# Designing a nanobody against a Coemansia BolA-like protein

A tyrosine stands on a helix of this BolA-like protein from an unclassified Coemansia, offering both an aromatic ring for packing and a hydroxyl for hydrogen bonding. Beside it lies a sheet bearing a phenylalanine, and a nanobody is modelled across the two surfaces. All structures and binding outcomes here are computer predictions, not measurements.

Target sequence: MSSLPDDIKLKAEAEFPGCQVFLDDISGGCGAMYRVTLVWDGFEGMNRLKKHQRVNAAFKAEIAKMHAFEQKTFTKAQYEEELAKTATNPEETQ

Starting nanobody: QVQLQESGGGLVQPGGSLRLSCAASGTSSNTYQMGWYRQAPGKERELVASILSPDWIIYAESVEGRFTISRDNVKNTLYLQMNSLKPEDTAMYYCRDIIRDSWGQGTQVTVSS

A model of the two together, with the target as the first chain:
Amino acid sequence: MSSLPDDIKLKAEAEFPGCQVFLDDISGGCGAMYRVTLVWDGFEGMNRLKKHQRVNAAFKAEIAKMHAFEQKTFTKAQYEEELAKTATNPEETQ
Amino acid sequence: QVQLQESGGGLVQPGGSLRLSCAASGTSSNTYQMGWYRQAPGKERELVASILSPDWIIYAESVEGRFTISRDNVKNTLYLQMNSLKPEDTAMYYCRDIIRDSWGQGTQVTVSS
């Protein structure tokens, strides 16, 4: 039996060879809304629209089963830069 | 939705060791992408270490070789083993769930003679 997260991971390996895929259930546990983070150096040189279209095409069947689908796409270097950036500390924000 | 609880901070002499823990609760799905950040007074918060997968671990240059990040997926707990501590490691240490962008309240580490 396959689940939607398992199907996404399998499709990511086929469509984005060598990628890292991270999933977050953003529905509060209902299982109908996901955010997918893809880290893949094959995105090098693609603009946001091209990456968005490529990801949507790859997961077309899986997205059809969802209420909402969010994507974040990075090269490996971009993801490491993102992690190193200073993030807003929730305790300091007002 | 994720709640993070840090522990293990304290006062230690230079050259000493501490092990920080971060217990995650309240998650609706399993998450793996977590990290440790630190902030010293008057300084910007900086990445110390993160574990994104078993094969993808990142360390700040200043701690490489001295600190080790690890995760217990059964207990859903993130660890930071800190060895050979130096006064410049003094900071508030924060656990972060990177995917959910959630932070713990922090645990103070003070390295002084």

Numbering runs sequentially along each chain, without an antibody scheme. The tyrosine is target Y79, on a helix with K76, E80 and L83, while the strands carry Q20, F22, D24, T37 and V39.

The starting nanobody is the first lead. Each round edits the current lead and is compared with it, and only favorable changes are carried forward.

## W56N

What happens when tryptophan in CDR2 becomes asparagine? W56N is computed to be strongly unfavorable. Binder W56 packs against target Q20, V39, K76, Y79 and E80 and hydrogen-bonds to E80, whereas the variant has no reliable pose. Asparagine is probably too small to span strand and helix.

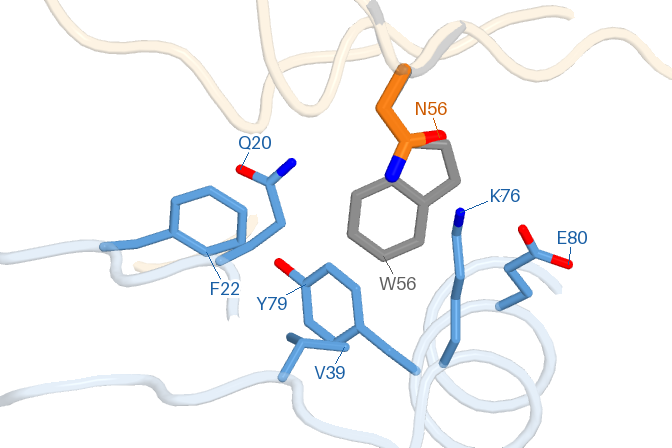
W56N laid onto the earlier pose, with the old side chain gray, the new one orange, and target residues including V39, Y79 and E80 blue. The close-ups each come from a single predicted structure, whose polar contacts are dashed; the discussion ignores those that don't recur across predictions.

## I99F

How does an aromatic ring fare in CDR3? The computed effect of I99F is unfavorable. Binder I99 rests on target F22 and D24, but with phenylalanine the complex cannot be placed confidently. The rigid ring may fit poorly against the sheet.

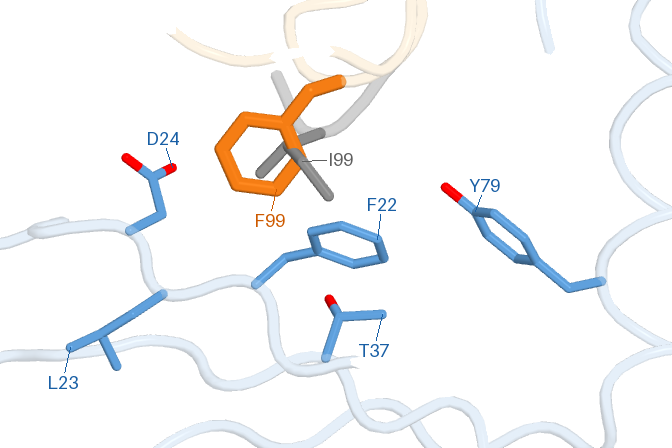
I99F near target F22, D24 and T37.

## Q33N/L52I

What about a shorter amide in CDR1 and an isomer swap in CDR2? Q33N/L52I is computed to be favorable and becomes the current lead. Binder N33 retains glutamine's contact with target F22 and adds packing and a hydrogen bond to Y79. I52 keeps leucine's contacts with Y79 and L83 and also reaches F22, while binder R100 stops packing on target D24. A closer fit around the aromatic rings may explain the gain, though neither replacement can be credited alone.

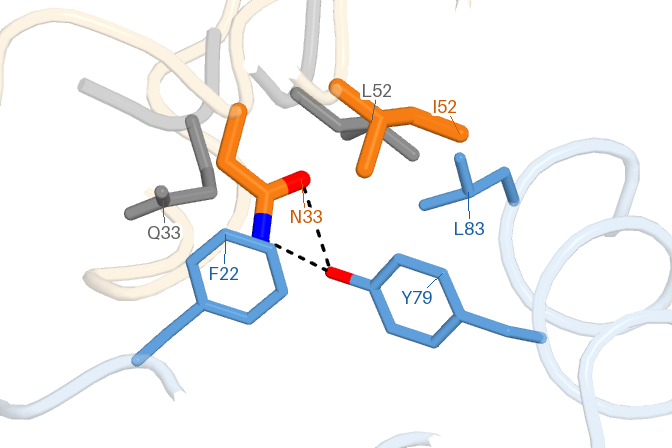
Q33N/L52I with target F22, Y79 and L83.

## R96N

What follows from trading a CDR3 arginine for asparagine? R96N comes out as unfavorable in the computation. Binder R96 only grazes target L83, and N96 makes no lasting contact. So faint a contact does little to explain the loss.

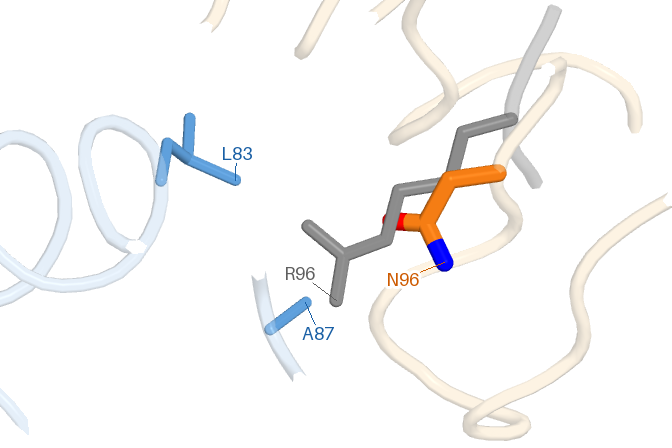
R96N near target L83 and A87.

## N33G/S53G

How do glycines in CDR1 and CDR2 affect the design? The pair N33G/S53G is computed to be highly unfavorable. Binder N33 had engaged target F22 and Y79, and S53 had brushed Q20; now no dependable pose emerges. Lost side chains or looser loops could be responsible, at either position.

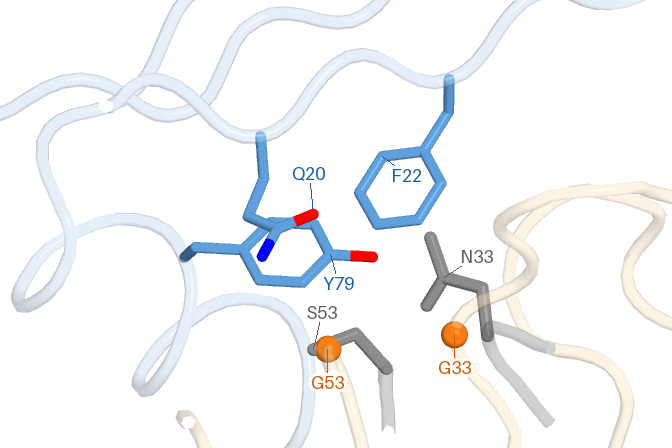
N33G/S53G with target Q20, F22 and Y79.

## S50Y

What if a CDR2 serine grows into tyrosine? S50Y is computed to be favorable, so it joins the current lead. Binder S50 hardly reaches target L83, whereas Y50 packs against it. The ring plausibly covers hydrophobic surface that serine leaves open.

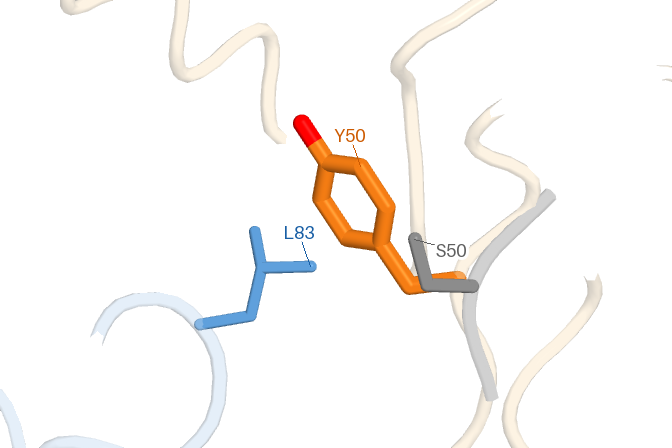
S50Y beside target L83.

## Y50Q

How does glutamine compare at that position? Computation finds Y50Q unfavorable. Binder Q50 still packs on target L83, so contact alone is not enough. A flexible, polar side chain probably covers leucine less well than a flat ring.

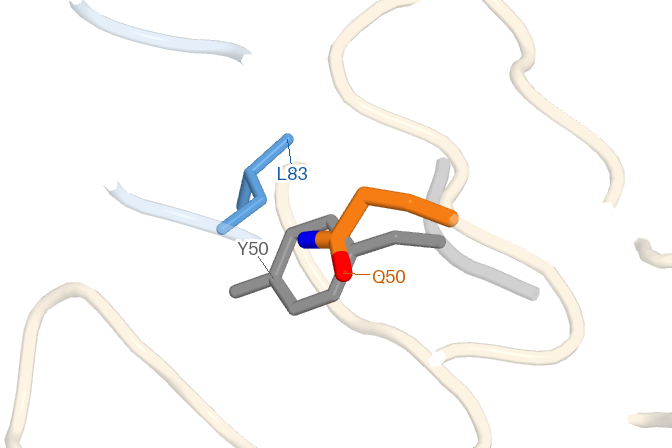
Y50Q beside target L83.

## Y50I

And how does isoleucine compare? Y50I is also computed to be unfavorable. Binder I50 preserves the contact with target L83, but binder I99 loses its packing on target T37. Since isoleucine is hydrophobic, tyrosine's advantage seems to involve shape or reach.

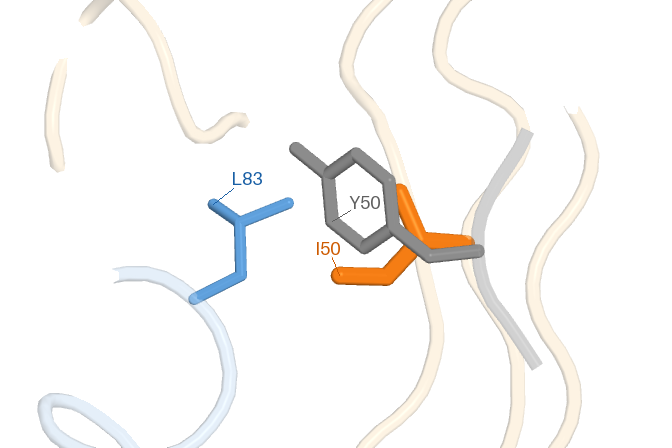
Y50I beside target L83.

## R100S

What does exchanging a CDR3 charge for serine do? R100S is computed to be neutral, and the lead keeps arginine. Binder R100 formed a salt bridge with target D24 at the start, but by now only skims L23 and D24; serine just skims D24. Elsewhere, binder N30 gains packing on target F22 and a hydrogen bond to the L23 backbone, and binder R45 gains a backbone hydrogen bond with target T86, without net benefit.

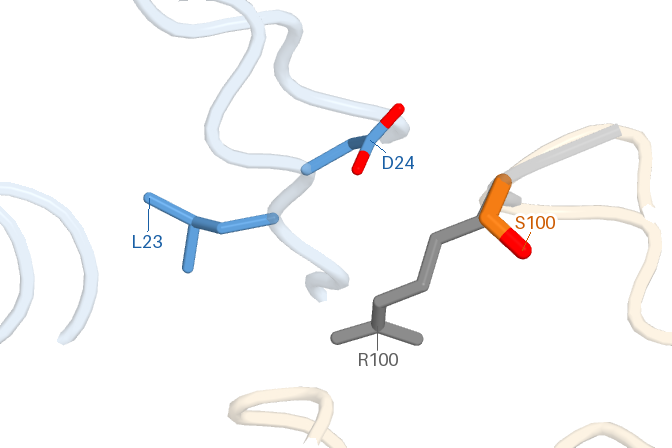
R100S near target L23 and D24.

## R100L

What about leucine in the same place? R100L makes no appreciable computed difference. Binder L100 packs on target D24, and binder N30 again bonds to the target L23 backbone. With charged, polar and hydrophobic residues faring alike, position 100 appears peripheral.

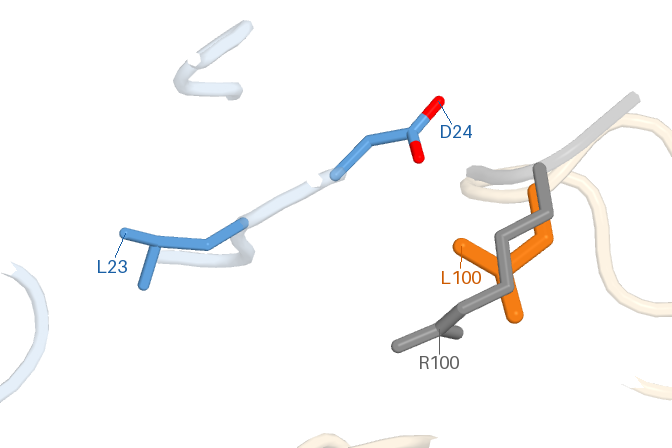
R100L near target L23 and D24.

## I99E

How is an acid received in CDR3? The computed result for I99E is about even, so isoleucine stays. Binder E99 packs on target F22 and T37, as I99 does, and hydrogen-bonds to T37 and Y79. Binder Y37 and R45 also reach target T86, and binder R96 bonds to the target L83 backbone. The cost of stripping water from a charge may cancel these gains.

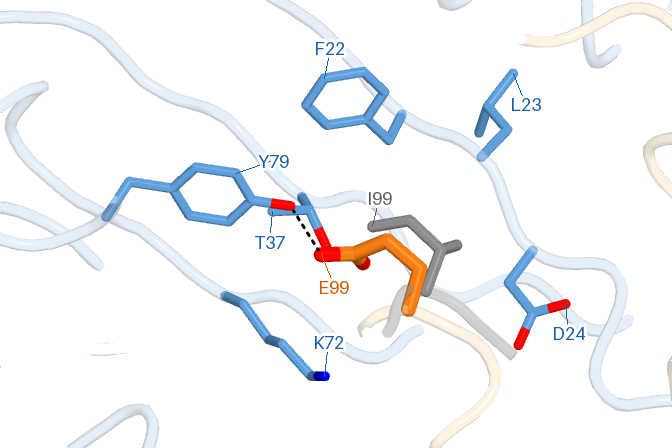
I99E with target residues including F22, T37 and Y79.

## I52Q/S53A

What comes of putting glutamine and alanine side by side in CDR2? I52Q/S53A is computed to be very unfavorable. Binder I52 had nestled among target F22, Y79 and L83, with S53 lightly touching Q20, and the variant lacks a trustworthy pose. An amide may suit that hydrophobic cluster poorly, but the alanine could contribute too.

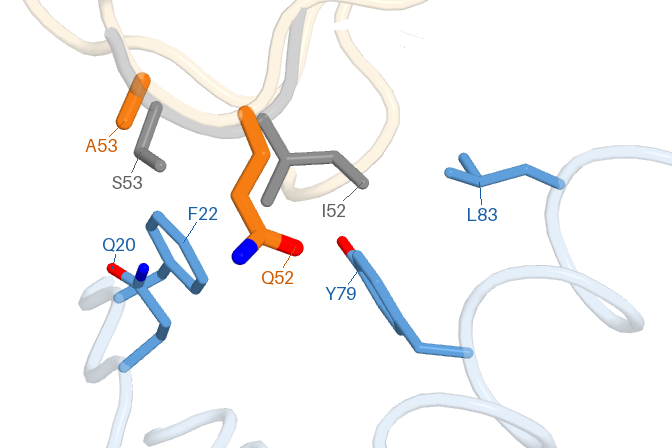
I52Q/S53A laid onto the earlier pose, with target Q20, F22, Y79 and L83.

## N33M

How does methionine fare in CDR1? By computation, N33M is sharply unfavorable. Binder N33 packs on target F22 and Y79 and bonds to the latter, while M33 yields no convincing arrangement. Methionine is longer and lacks the amide, suggesting that this spot prefers a compact polar group.

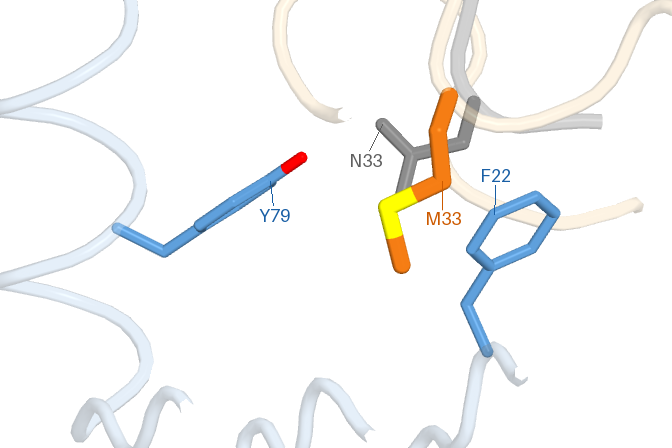
N33M with target F22 and Y79.

## I52A

What happens when a CDR2 isoleucine is trimmed to alanine? I52A is computed to be strongly unfavorable. Of target F22, Y79 and L83, binder A52 retains only Y79, and the pose shifts. Binder W56 loses its hydrogen bond to target E80, I58 leaves E80, and I99 leaves F22. New contacts from binder Y50 to target Y79 and binder Y37 to target T86 do not compensate. Hydrophobic bulk at 52 apparently seats the surrounding interface.

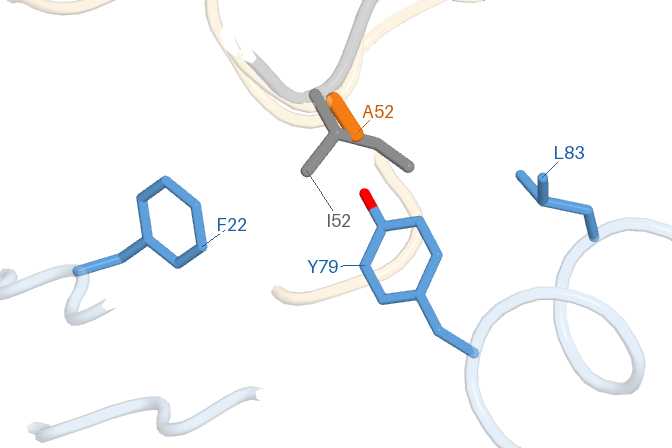
I52A with target F22, Y79 and L83.

## Y50W/R96W

What do tryptophans in CDR2 and CDR3 bring? Together, Y50W/R96W is computed to be markedly unfavorable. Binder Y50 had packed on target L83 and R96 had grazed it, but the variant's placement is uncertain. Two large rings may crowd that leucine, though their effects cannot be separated.

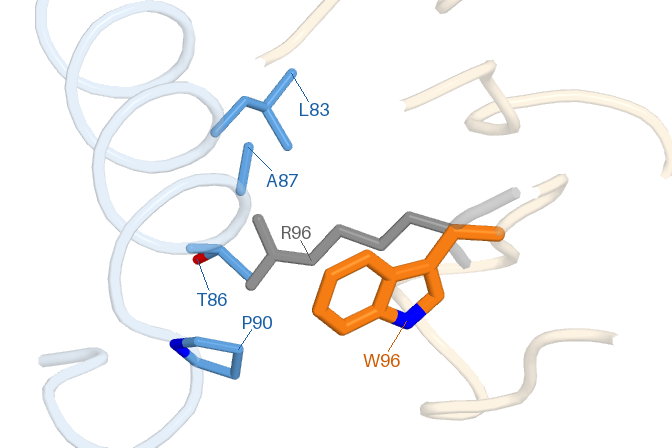
R96W near target L83, T86, A87 and P90.

## N33L/I98L

What about leucines in CDR1 and CDR3? The computed outcome of N33L/I98L is heavily unfavorable. Before the change, binder N33 engages target F22 and Y79, and I98 packs on L83; afterward there is no credible pose. Losing the amide would echo N33M, but I98L is not tested alone.

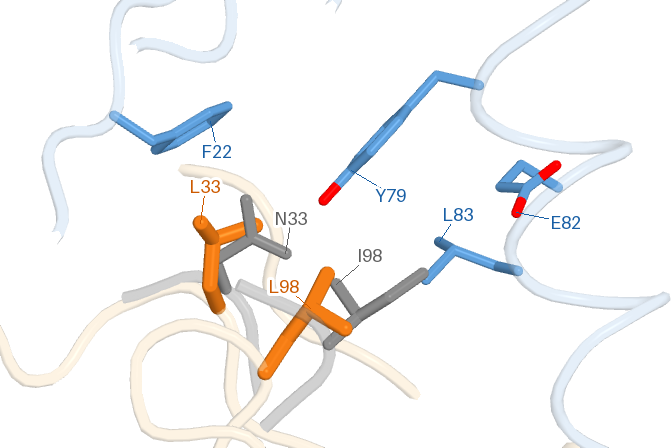
N33L/I98L with target F22, Y79, E82 and L83.

## T31A/W56L

How does the design respond to alanine in CDR1 and leucine in CDR2? T31A/W56L is computed to be strongly unfavorable. Binder position 31 has no consistent target contact either way. L56 keeps only target K76 from tryptophan's broad footprint and loses the E80 hydrogen bond. Binder Y37, R96 and Q98's predecessor I98 gain contacts with target T86, the K85 backbone and E82, respectively, to no avail. Given W56N, the missing ring is the likelier cause, though T31A may play a part.

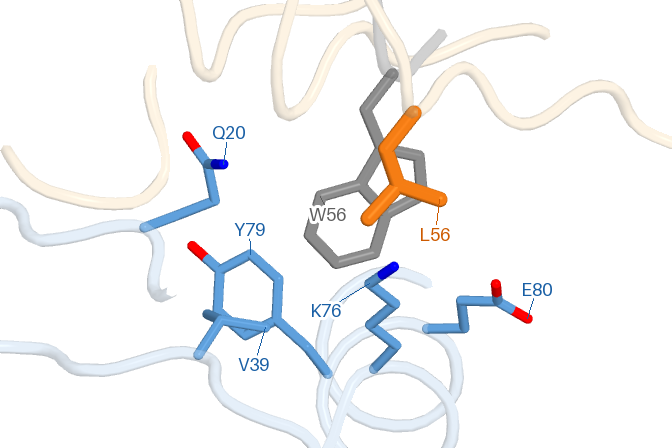
W56L with target Q20, V39, K76, Y79 and E80.

## I58V

What does removing one carbon in CDR2 do? I58V is computed to be essentially neutral and is not adopted. Binder V58 packs on target E80 just as isoleucine does, so the extra carbon seems dispensable.

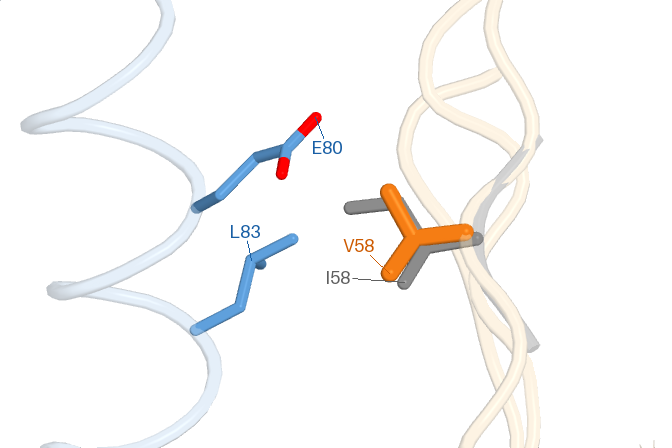
I58V near target E80 and L83.

## I98Q

What if a CDR3 isoleucine becomes glutamine? I98Q is computed to be favorable and enters the current lead. Binder I98 packs on target L83, while Q98 packs on both L83 and Y79. Its longer reach may let it lie along the helix with its polar tip still exposed to water.

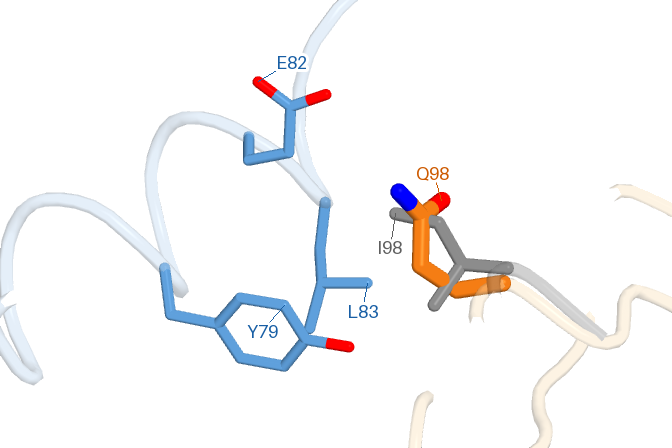
I98Q with target Y79, E82 and L83.

## The resulting design

The best design carries Q33N/S50Y/L52I/I98Q. It is computed to be far more favorable than the start, with a confidently predicted interface.

Final nanobody: QVQLQESGGGLVQPGGSLRLSCAASGTSSNTYNMGWYRQAPGKERELVAYIISPDWIIYAESVEGRFTISRDNVKNTLYLQMNSLKPEDTAMYYCRDQIRDSWGQGTQVTVSS

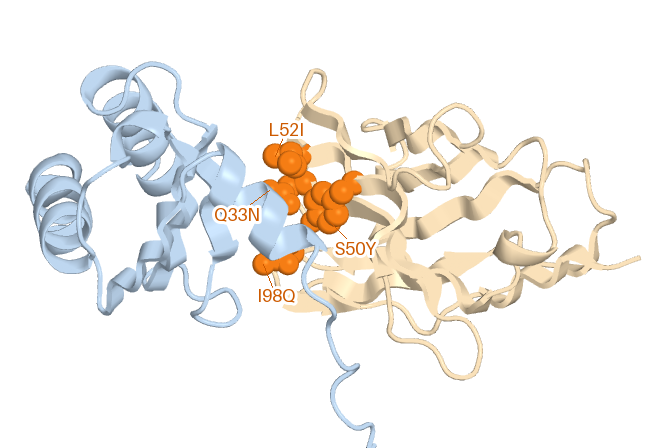
The final complex, with the target pale blue, the binder pale orange and side chains that differ from the start as orange spheres.

## What this target wants

The predictions favor a binder that covers target F22, Y79 and L83 together. On the binder, they favor tryptophan at 56 to bridge strand and helix and bond to target E80, a bulky aliphatic residue such as isoleucine at 52, and asparagine at 33 to bond to target Y79. Tyrosine at 50 and glutamine at 98 complete the packing around target L83.

Other binder positions allow more freedom: 58 accepts isoleucine or valine, 99 accepts isoleucine or glutamate, and 100 tolerates varied chemistry. The predictions argue against shrinking 52 or 56, removing the amide at 33, placing phenylalanine at 99 or asparagine at 96, and pairing tryptophans at 50 and 96. Extra contacts at the margins bring no clear predicted gain and do not make up for a poorer fit at the center.